Interviewer: The target is a carrier domain-containing protein from Paenibacillaceae: MGAGDVNSMVKQTLAQLLAMHADQISDQDELYENLGIDSSTVVTLLLDLELACSVEFDMEALQPEHLATVGSLAEYIRELQSAQIEREG

The starting nanobody, numbered sequentially along its chain, is: QVQLQESGGGLVQAGGSLRLSCAASGSDILVLYMGWYRQAPGKEREFVAGIDVFGRTSYADSVKGRFTISRDNDTVYLQMNSLKPEDTAVYYCAANVIIFGRGPEITRYWGQGTQVTVSS

Predicted structure:
Amino acid sequence: MGAGDVNSMVKQTLAQLLAMHADQISDQDELYENLGIDSSTVVTLLLDLELACSVEFDMEALQPEHLATVGSLAEYIRELQSAQIEREG
Amino acid sequence: QVQLQESGGGLVQAGGSLRLSCAASGSDILVLYMGWYRQAPGKEREFVAGIDVFGRTSYADSVKGRFTISRDNDTVYLQMNSLKPEDTAVYYCAANVIIFGRGPEITRYWGQGTQVTVSS
């Protein structure tokens, strides 16, 4: 999956979760402040992204910046995908 | 603020069992991960077992097959069977918690520790 594909996947996942259109979501949107992600939605978001992007989040190592914006979440997912590809070789 | 309360430690003979528990409490929190760590005298703190919000578990090789971690909401349990003198340590609960507010705050909290002593 290419870099642009991950950002689109994150936006599509958010759009479905929040009942929005993906074109209403920008990379700079803050998950909590702009999009209203909270305790009732964050677990579902992470699960849906794991399935859509075929990654496993490391909940022990997860950092605030990984969940800050649409763009930073997409970047974190790309890092996870890259680590998985290197292991598989 | 988040508080972790551990219980269940004590003295037990080798081959015996103990069950540790740790309850996380706080207002408007989500616990992403809970784990047990231990520190024996003169040694560095080491990972024992962990469980995340999805129920996925992990174990240190030294306890695999003898210890079982489980989770019920914001309480984590460590069932310790077939205990050995080498398991003697202070056991610490840890939790990685999102606190909801002005933005995402993920913080790791530690319990105060509970002593487990396994006599030969």

Designer: Every structure here is computed, and every verdict on binding is a prediction from a modeled interface, not a measurement.

Interviewer: How does F54L+N96L fare?

Designer: It scores far below the starting design. In CDR2, F54 covers the target's V43, L46, L47, E50 and M59, while the smaller leucine keeps only L47 and M59. In CDR3, N96 hydrogen-bonds to the target backbone at M59 and E60, which leucine's side chain cannot do. Either loss could matter.

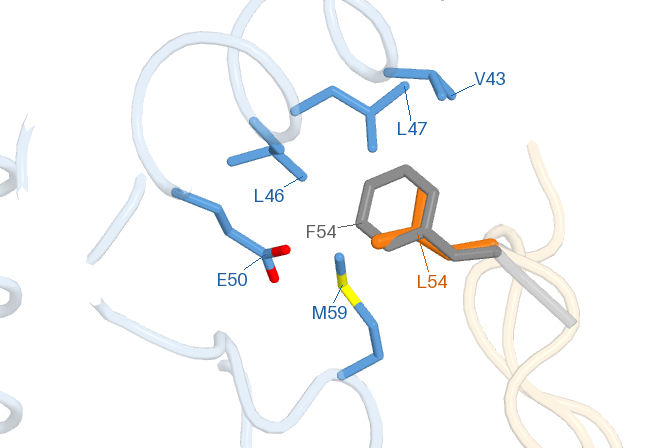
F54L beside the target's V43, L46, L47, E50 and M59, with the old side chain gray, the new one orange and target residues blue. Throughout, dashed lines are the polar contacts of just the one model drawn; a bond that most other predictions lack is treated as absent in the text.

Interviewer: What about F54I+N96Y+G103Y?

Designer: That is a much poorer predicted binder. I54 reaches only the target's L47. Y96 finds hydrogen bonds to the target's Q63 and L62 backbone but loses asparagine's original pair. In CDR3, G103 grazes the target's Y32, and tyrosine there makes no lasting contact.

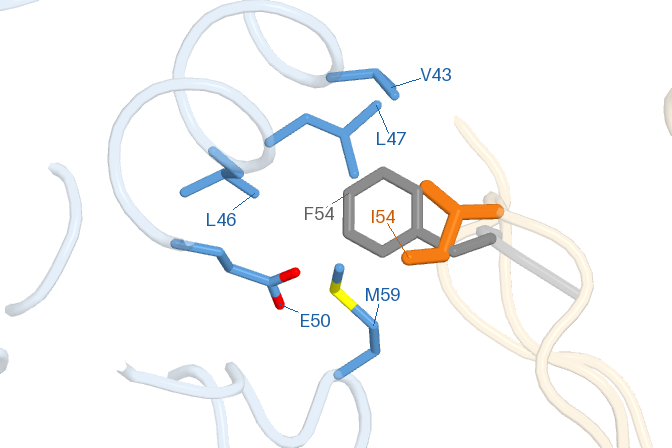
F54I with the target's V43, L46, L47, E50 and M59.

Interviewer: And L30E+R56P?

Designer: It scores about level, so the start remains the working design. In CDR1, E30 keeps leucine's contact with the target's V43 and adds S39. In CDR2, proline gives up R56's salt bridge to the target's E50, its contact with E56 and its hydrogen bond to the F57 backbone. The contacts don't explain why this costs so little.

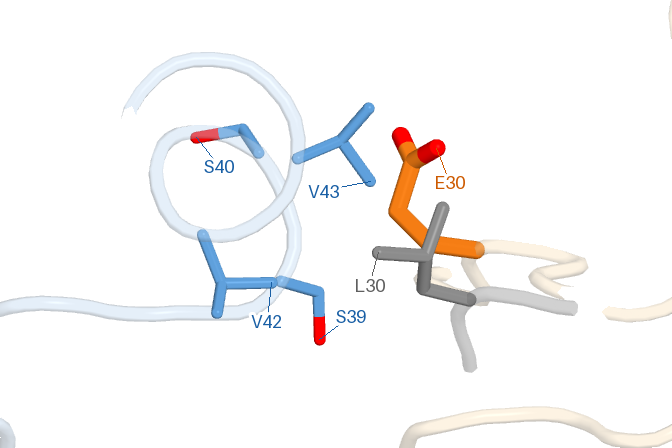
L30E near the target's S39, V42 and V43.

Interviewer: What happens with R56L+F100L?

Designer: The calculation strongly disfavors it and cannot place the binder reliably. Leucine cannot form R56's salt bridge, and it is smaller than F100, the CDR3 ring lying against the target's Y32, D38, S39 and V42. Weakening two separate patches may be too much.

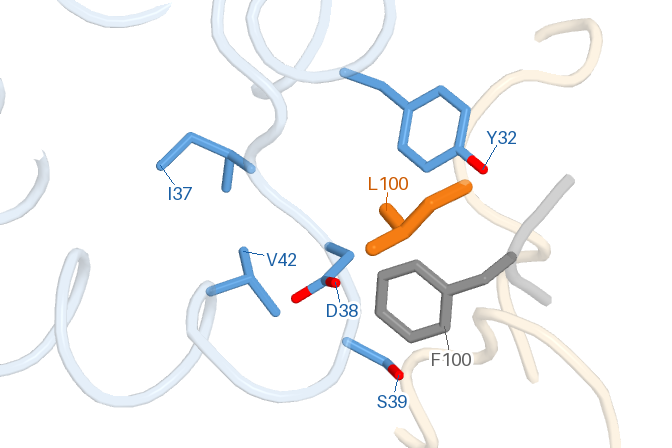
F100L with the target's Y32, D38, S39 and V42.

Interviewer: How does L30F+L32M compare?

Designer: It scores below the working design. Both CDR1 residues reach further: F30 adds the target's S39 and V42 to V43, and M32 adds L62 to M59. Touching more residues does not guarantee a better fit, and these contacts leave the drop unexplained.

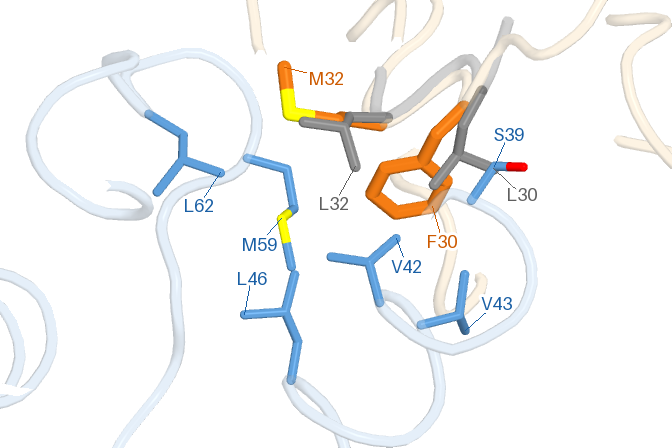
L30F+L32M among the target's S39, V42, V43, M59 and L62.

Interviewer: What of F54I+R56K+F100Y?

Designer: It is a far poorer predicted binder, with no trustworthy placement on the target. The swaps trade a ring for a branched chain, reduce hydrogen-bonding options at 56 and add a hydroxyl at 100. Without a dependable structure, I can't single one out.

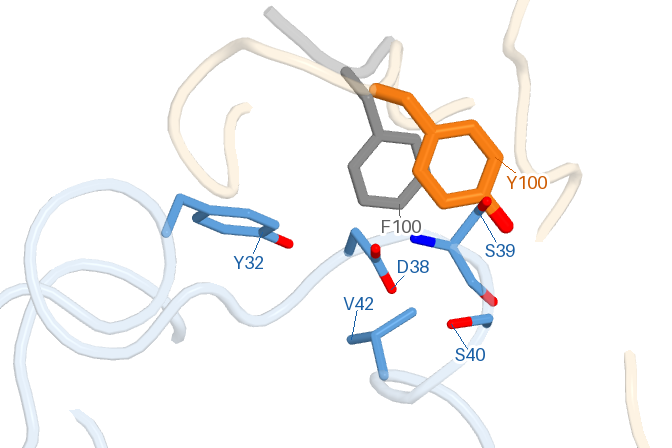
F100Y, laid onto the earlier design's pose, near the target's Y32, D38, S39 and V42.

Interviewer: And F54L+T57I+R108W?

Designer: The calculation favors it, and it becomes the working design. In CDR3, W108 replaces arginine's salt bridge to the target's E60 by resting against that residue and hydrogen-bonding to its backbone. L54 retains only the target's M59, and CDR2 position 57 has no steady contact before or after.

Elsewhere, the binder's L32 gains the target's L62 and F100 gains a backbone hydrogen bond to the target's Y32, while framework Y37 loses its bond to E60. Tryptophan's broad ring may help, but no swap is tested alone.

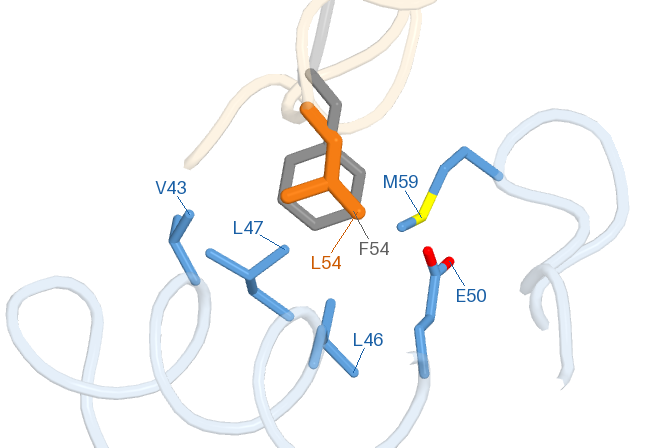
F54L with the target's V43, L46, L47, E50 and M59.

Interviewer: With those carried forward, what does N96L do alone?

Designer: It scores far below the working design. Leucine leans on the target's E60 but loses both hydrogen bonds to the M59 and E60 backbone. The binder's F100 also loses its bond to the target's Y32, and P104 its contact there. I infer that asparagine's small amide helps seat CDR3 against this target loop.

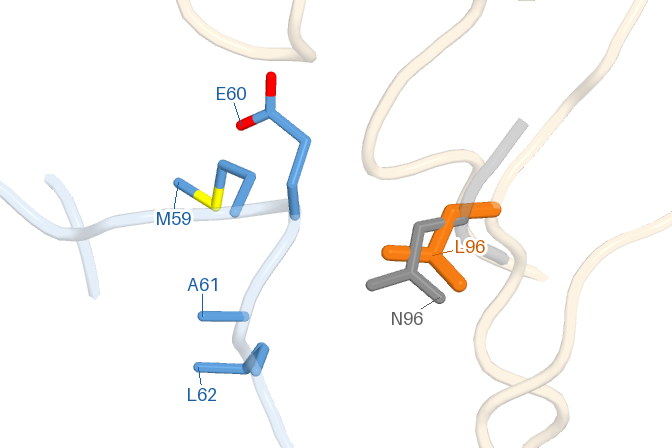
N96L beside the target's M59, E60 and L62.

Interviewer: How about L30K+D52N+R102Q?

Designer: This variant is heavily disfavored by the calculation. Local changes are modest: K30 adds the target's V42, CDR2 position 52 still meets M59, and CDR3 position 102 still skims Y32 and E33. However, the binder's R56 and N96 each lose a hydrogen bond to the target backbone, which may outweigh small gains elsewhere.

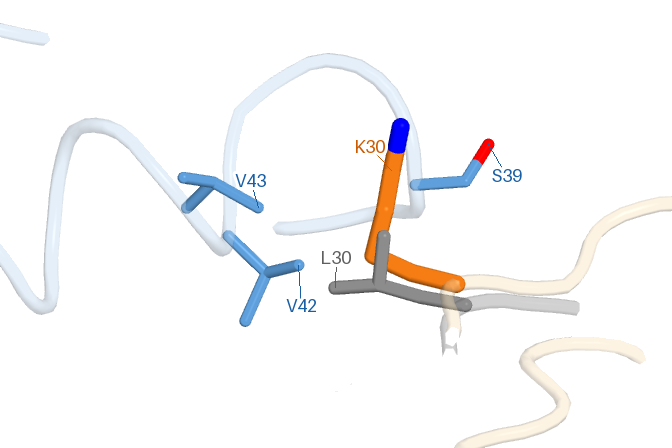
L30K near the target's S39, V42 and V43.

Interviewer: What comes of F100L+G103M?

Designer: A much poorer predicted binder. L100 keeps only the target's S39, losing Y32, D38, V42 and the backbone hydrogen bond to Y32. M103 makes no stable contact. Leucine probably cannot span the patch as a flat ring does, though losing glycine's flexibility could also hurt.

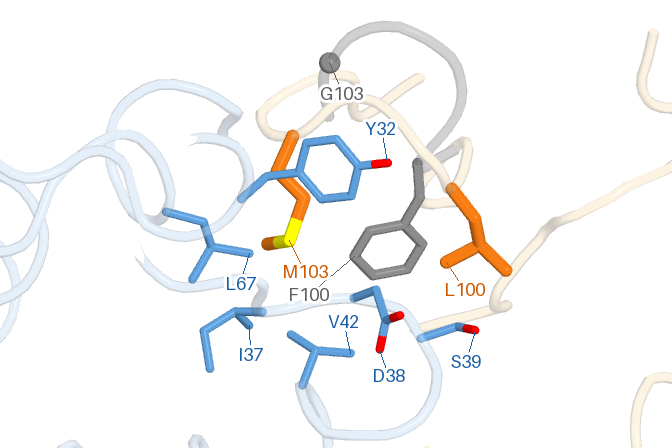
F100L+G103M with the target's Y32, D38, S39 and V42.

Interviewer: And G101E+I106P, both in CDR3?

Designer: It falls far below the working design in score. The backbone hydrogen bonds from G101 and F100 to the target's Y32 disappear. Proline keeps I106's contacts with the target's Q63 and P64 but loses L62. Both swaps restrict the backbone, so despite some new contacts nearby, the loop may fit less well.

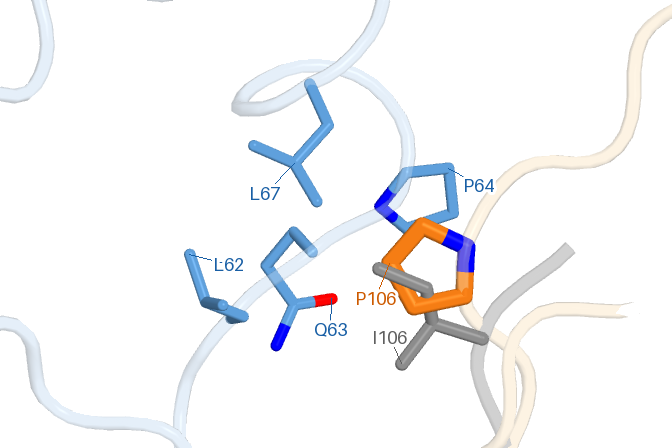
I106P beside the target's L62, Q63 and P64.

Interviewer: Where does I57T+N96F+W108Y land?

Designer: The calculation disfavors it by a wide margin. T57 stays clear of the target, and Y108 still touches and hydrogen-bonds to the target's E60. F96 lies against the target's M59, E60 and L62 but forfeits the hydrogen bonds to their backbone that asparagine makes at the first two. That echoes N96L, though the other swaps may contribute.

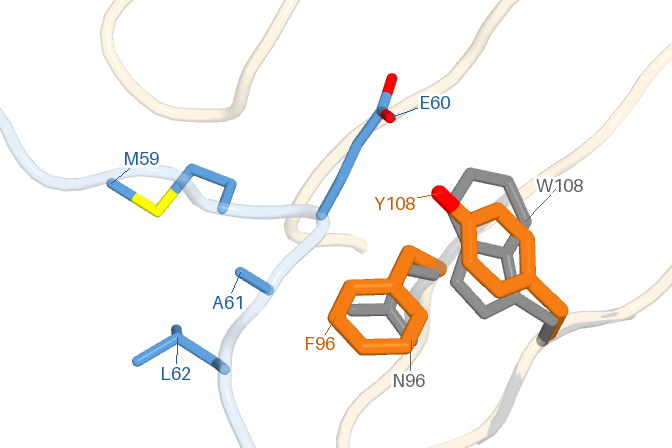
N96F+W108Y with the target's M59, E60 and L62.

Interviewer: What about D52E+R56Y?

Designer: Its score is far lower. The longer E52 still meets the target's M59 but brings its negative charge close to the target's D58. Y56 only brushes the target's E56, without arginine's salt bridge or hydrogen bond. Adding repulsion while removing a positive charge plausibly suits this acidic stretch poorly.

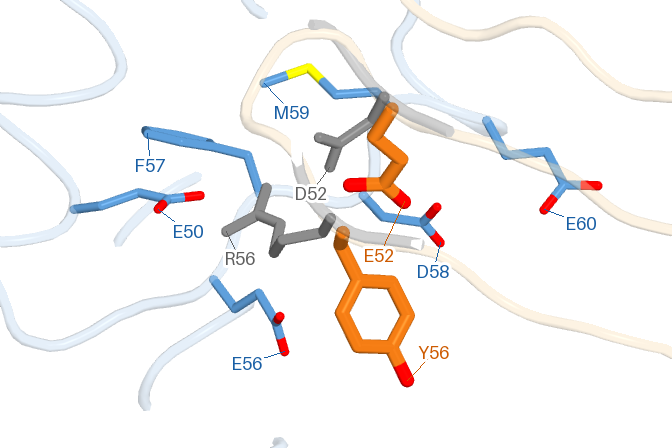
D52E+R56Y near the target's E50, E56, F57, D58 and M59.

Interviewer: And V53M+F100K?

Designer: It is a far poorer predicted binder. In CDR2, V53 touches the target's V43 and M59, whereas methionine keeps only V43. K100 hardly reaches the target's S39 and abandons the rest of the ring's patch. A flexible, charged chain seems a poor substitute there, although contacts shift elsewhere too.

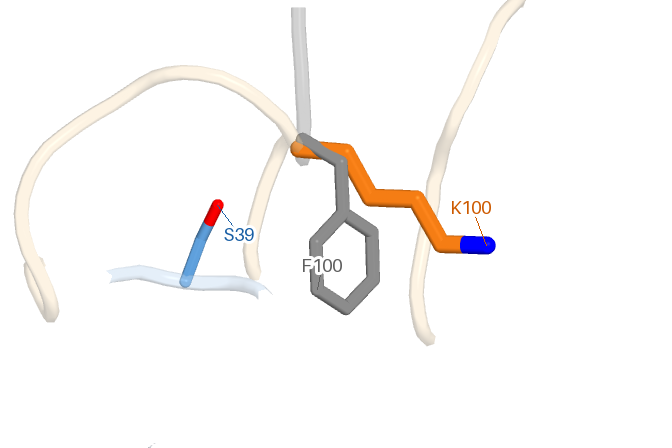
F100K beside the target's S39, with the old binder laid onto the new pose.

Interviewer: How does I98L do by itself?

Designer: It scores about the same and is not kept. In CDR3, I98 only grazes the target's L67, while leucine settles against V42 and L67. The binder's F100 loses its backbone hydrogen bond to the target's Y32, so gain and loss may cancel.

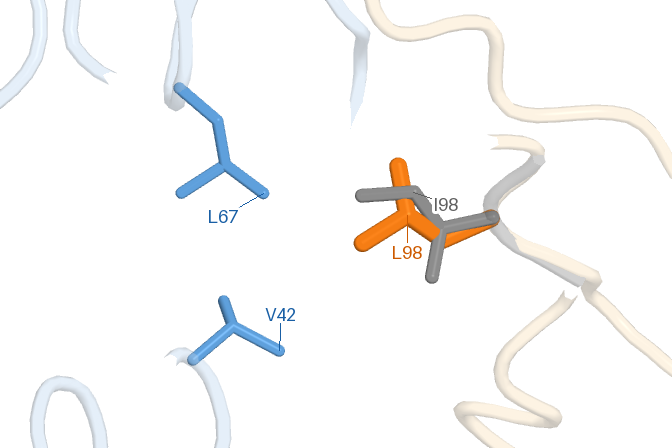
I98L with the target's V42 and L67.

Interviewer: What does L54Y+R56S+G101A give?

Designer: A variant the calculation strongly disfavors. Y54 regains the target's V43, L46, L47 and E50 and hydrogen-bonds to the L47 backbone. But S56 loses all of arginine's contacts, and A101 lacks glycine's hydrogen bond to the target's Y32. Wider coverage at 54 is not enough in this combination.

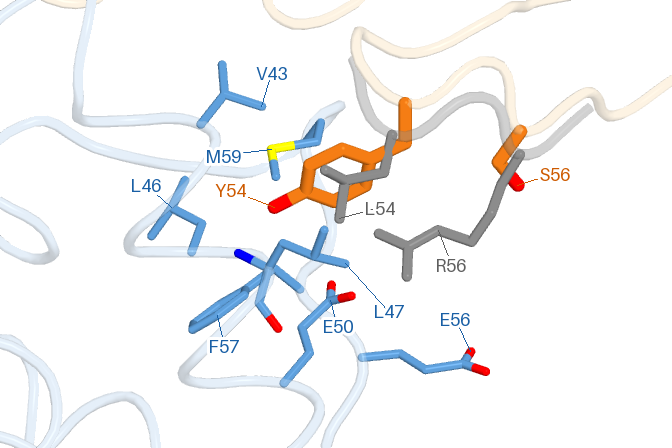
L54Y+R56S with the target's V43, L46, L47, E50, E56 and F57.

Interviewer: And P104I?

Designer: It scores above the working design and takes its place. In CDR3, proline touches only the target's Y32, while isoleucine also reaches L67. As this is a lone swap, the added hydrophobic contact, or a freer backbone, probably outweighs the accompanying loss of F100's hydrogen bond to Y32.

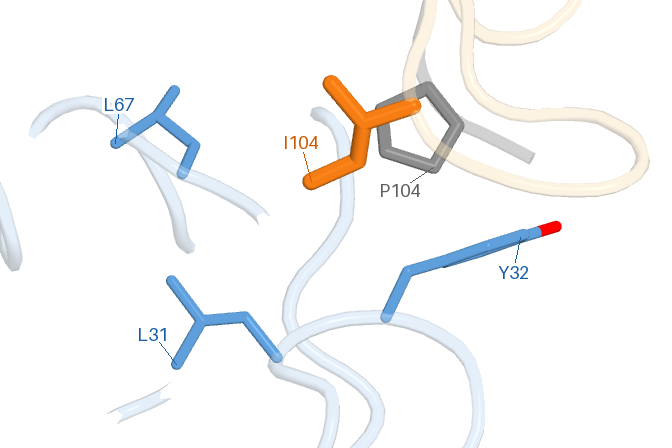
P104I beside the target's Y32 and L67.

Interviewer: From there, how does V31A+I104L fare?

Designer: It is a better predicted binder and becomes the working design. L104 keeps the target's Y32 and trades L67 for P64. The binder's F100 recovers its bond to Y32, and N96 gains one to the target's L62 backbone. CDR1 position 31 has no steady contact either way. Leucine's shape may seat the loop better, but an indirect effect of alanine remains possible.

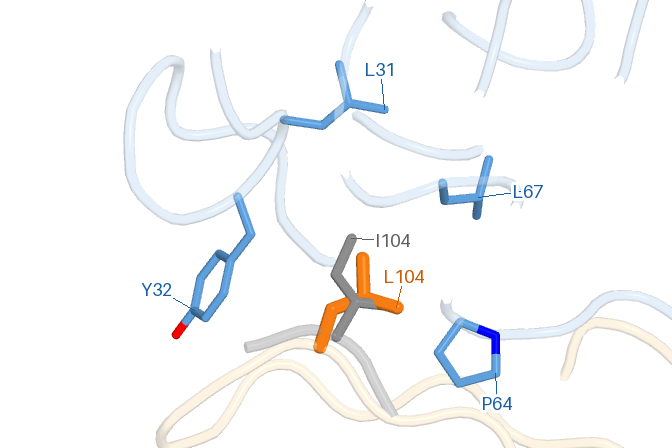
I104L with the target's Y32, P64 and L67.

Interviewer: Which design is best overall?

Designer: That one, carrying V31A+F54L+T57I+P104L+R108W. It scores far above the start, with a confidently modeled interface: QVQLQESGGGLVQAGGSLRLSCAASGSDILALYMGWYRQAPGKEREFVAGIDVLGRISYADSVKGRFTISRDNDTVYLQMNSLKPEDTAVYYCAANVIIFGRGLEITWYWGQGTQVTVSS

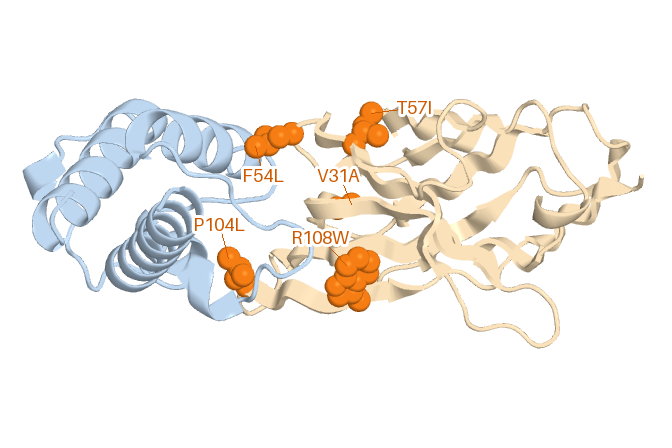
The whole final complex, with the target pale blue, the binder pale orange and side chains that differ from the start as orange spheres.

Interviewer: What does this target want from a binder?

Designer: The predictions favor a small polar side chain at binder position 96, where asparagine bonds to the target backbone at M59, E60 and L62. They favor phenylalanine at 100 across the target's Y32 and I37 to V42 patch, beside glycine at 101. An aliphatic side chain suits 104 against the target's Y32, as does I106 along L62 to P64.

Around the target's M59, the best design places the binder's L32, Y33, D52, V53 and L54, with W108 against E60 and R56 pairing with E50. Support for L54 and W108 comes only from a combined variant, and R56 is lost without penalty in one pairing.

The predictions argue against hydrophobic replacements at 96 and, less cleanly because other swaps accompany them, against replacing F100, giving up the CDR3 glycines or extending a negative charge toward the target's D58. Extra contacts alone do not earn a better predicted binder, especially when they displace the hydrogen bonds from N96.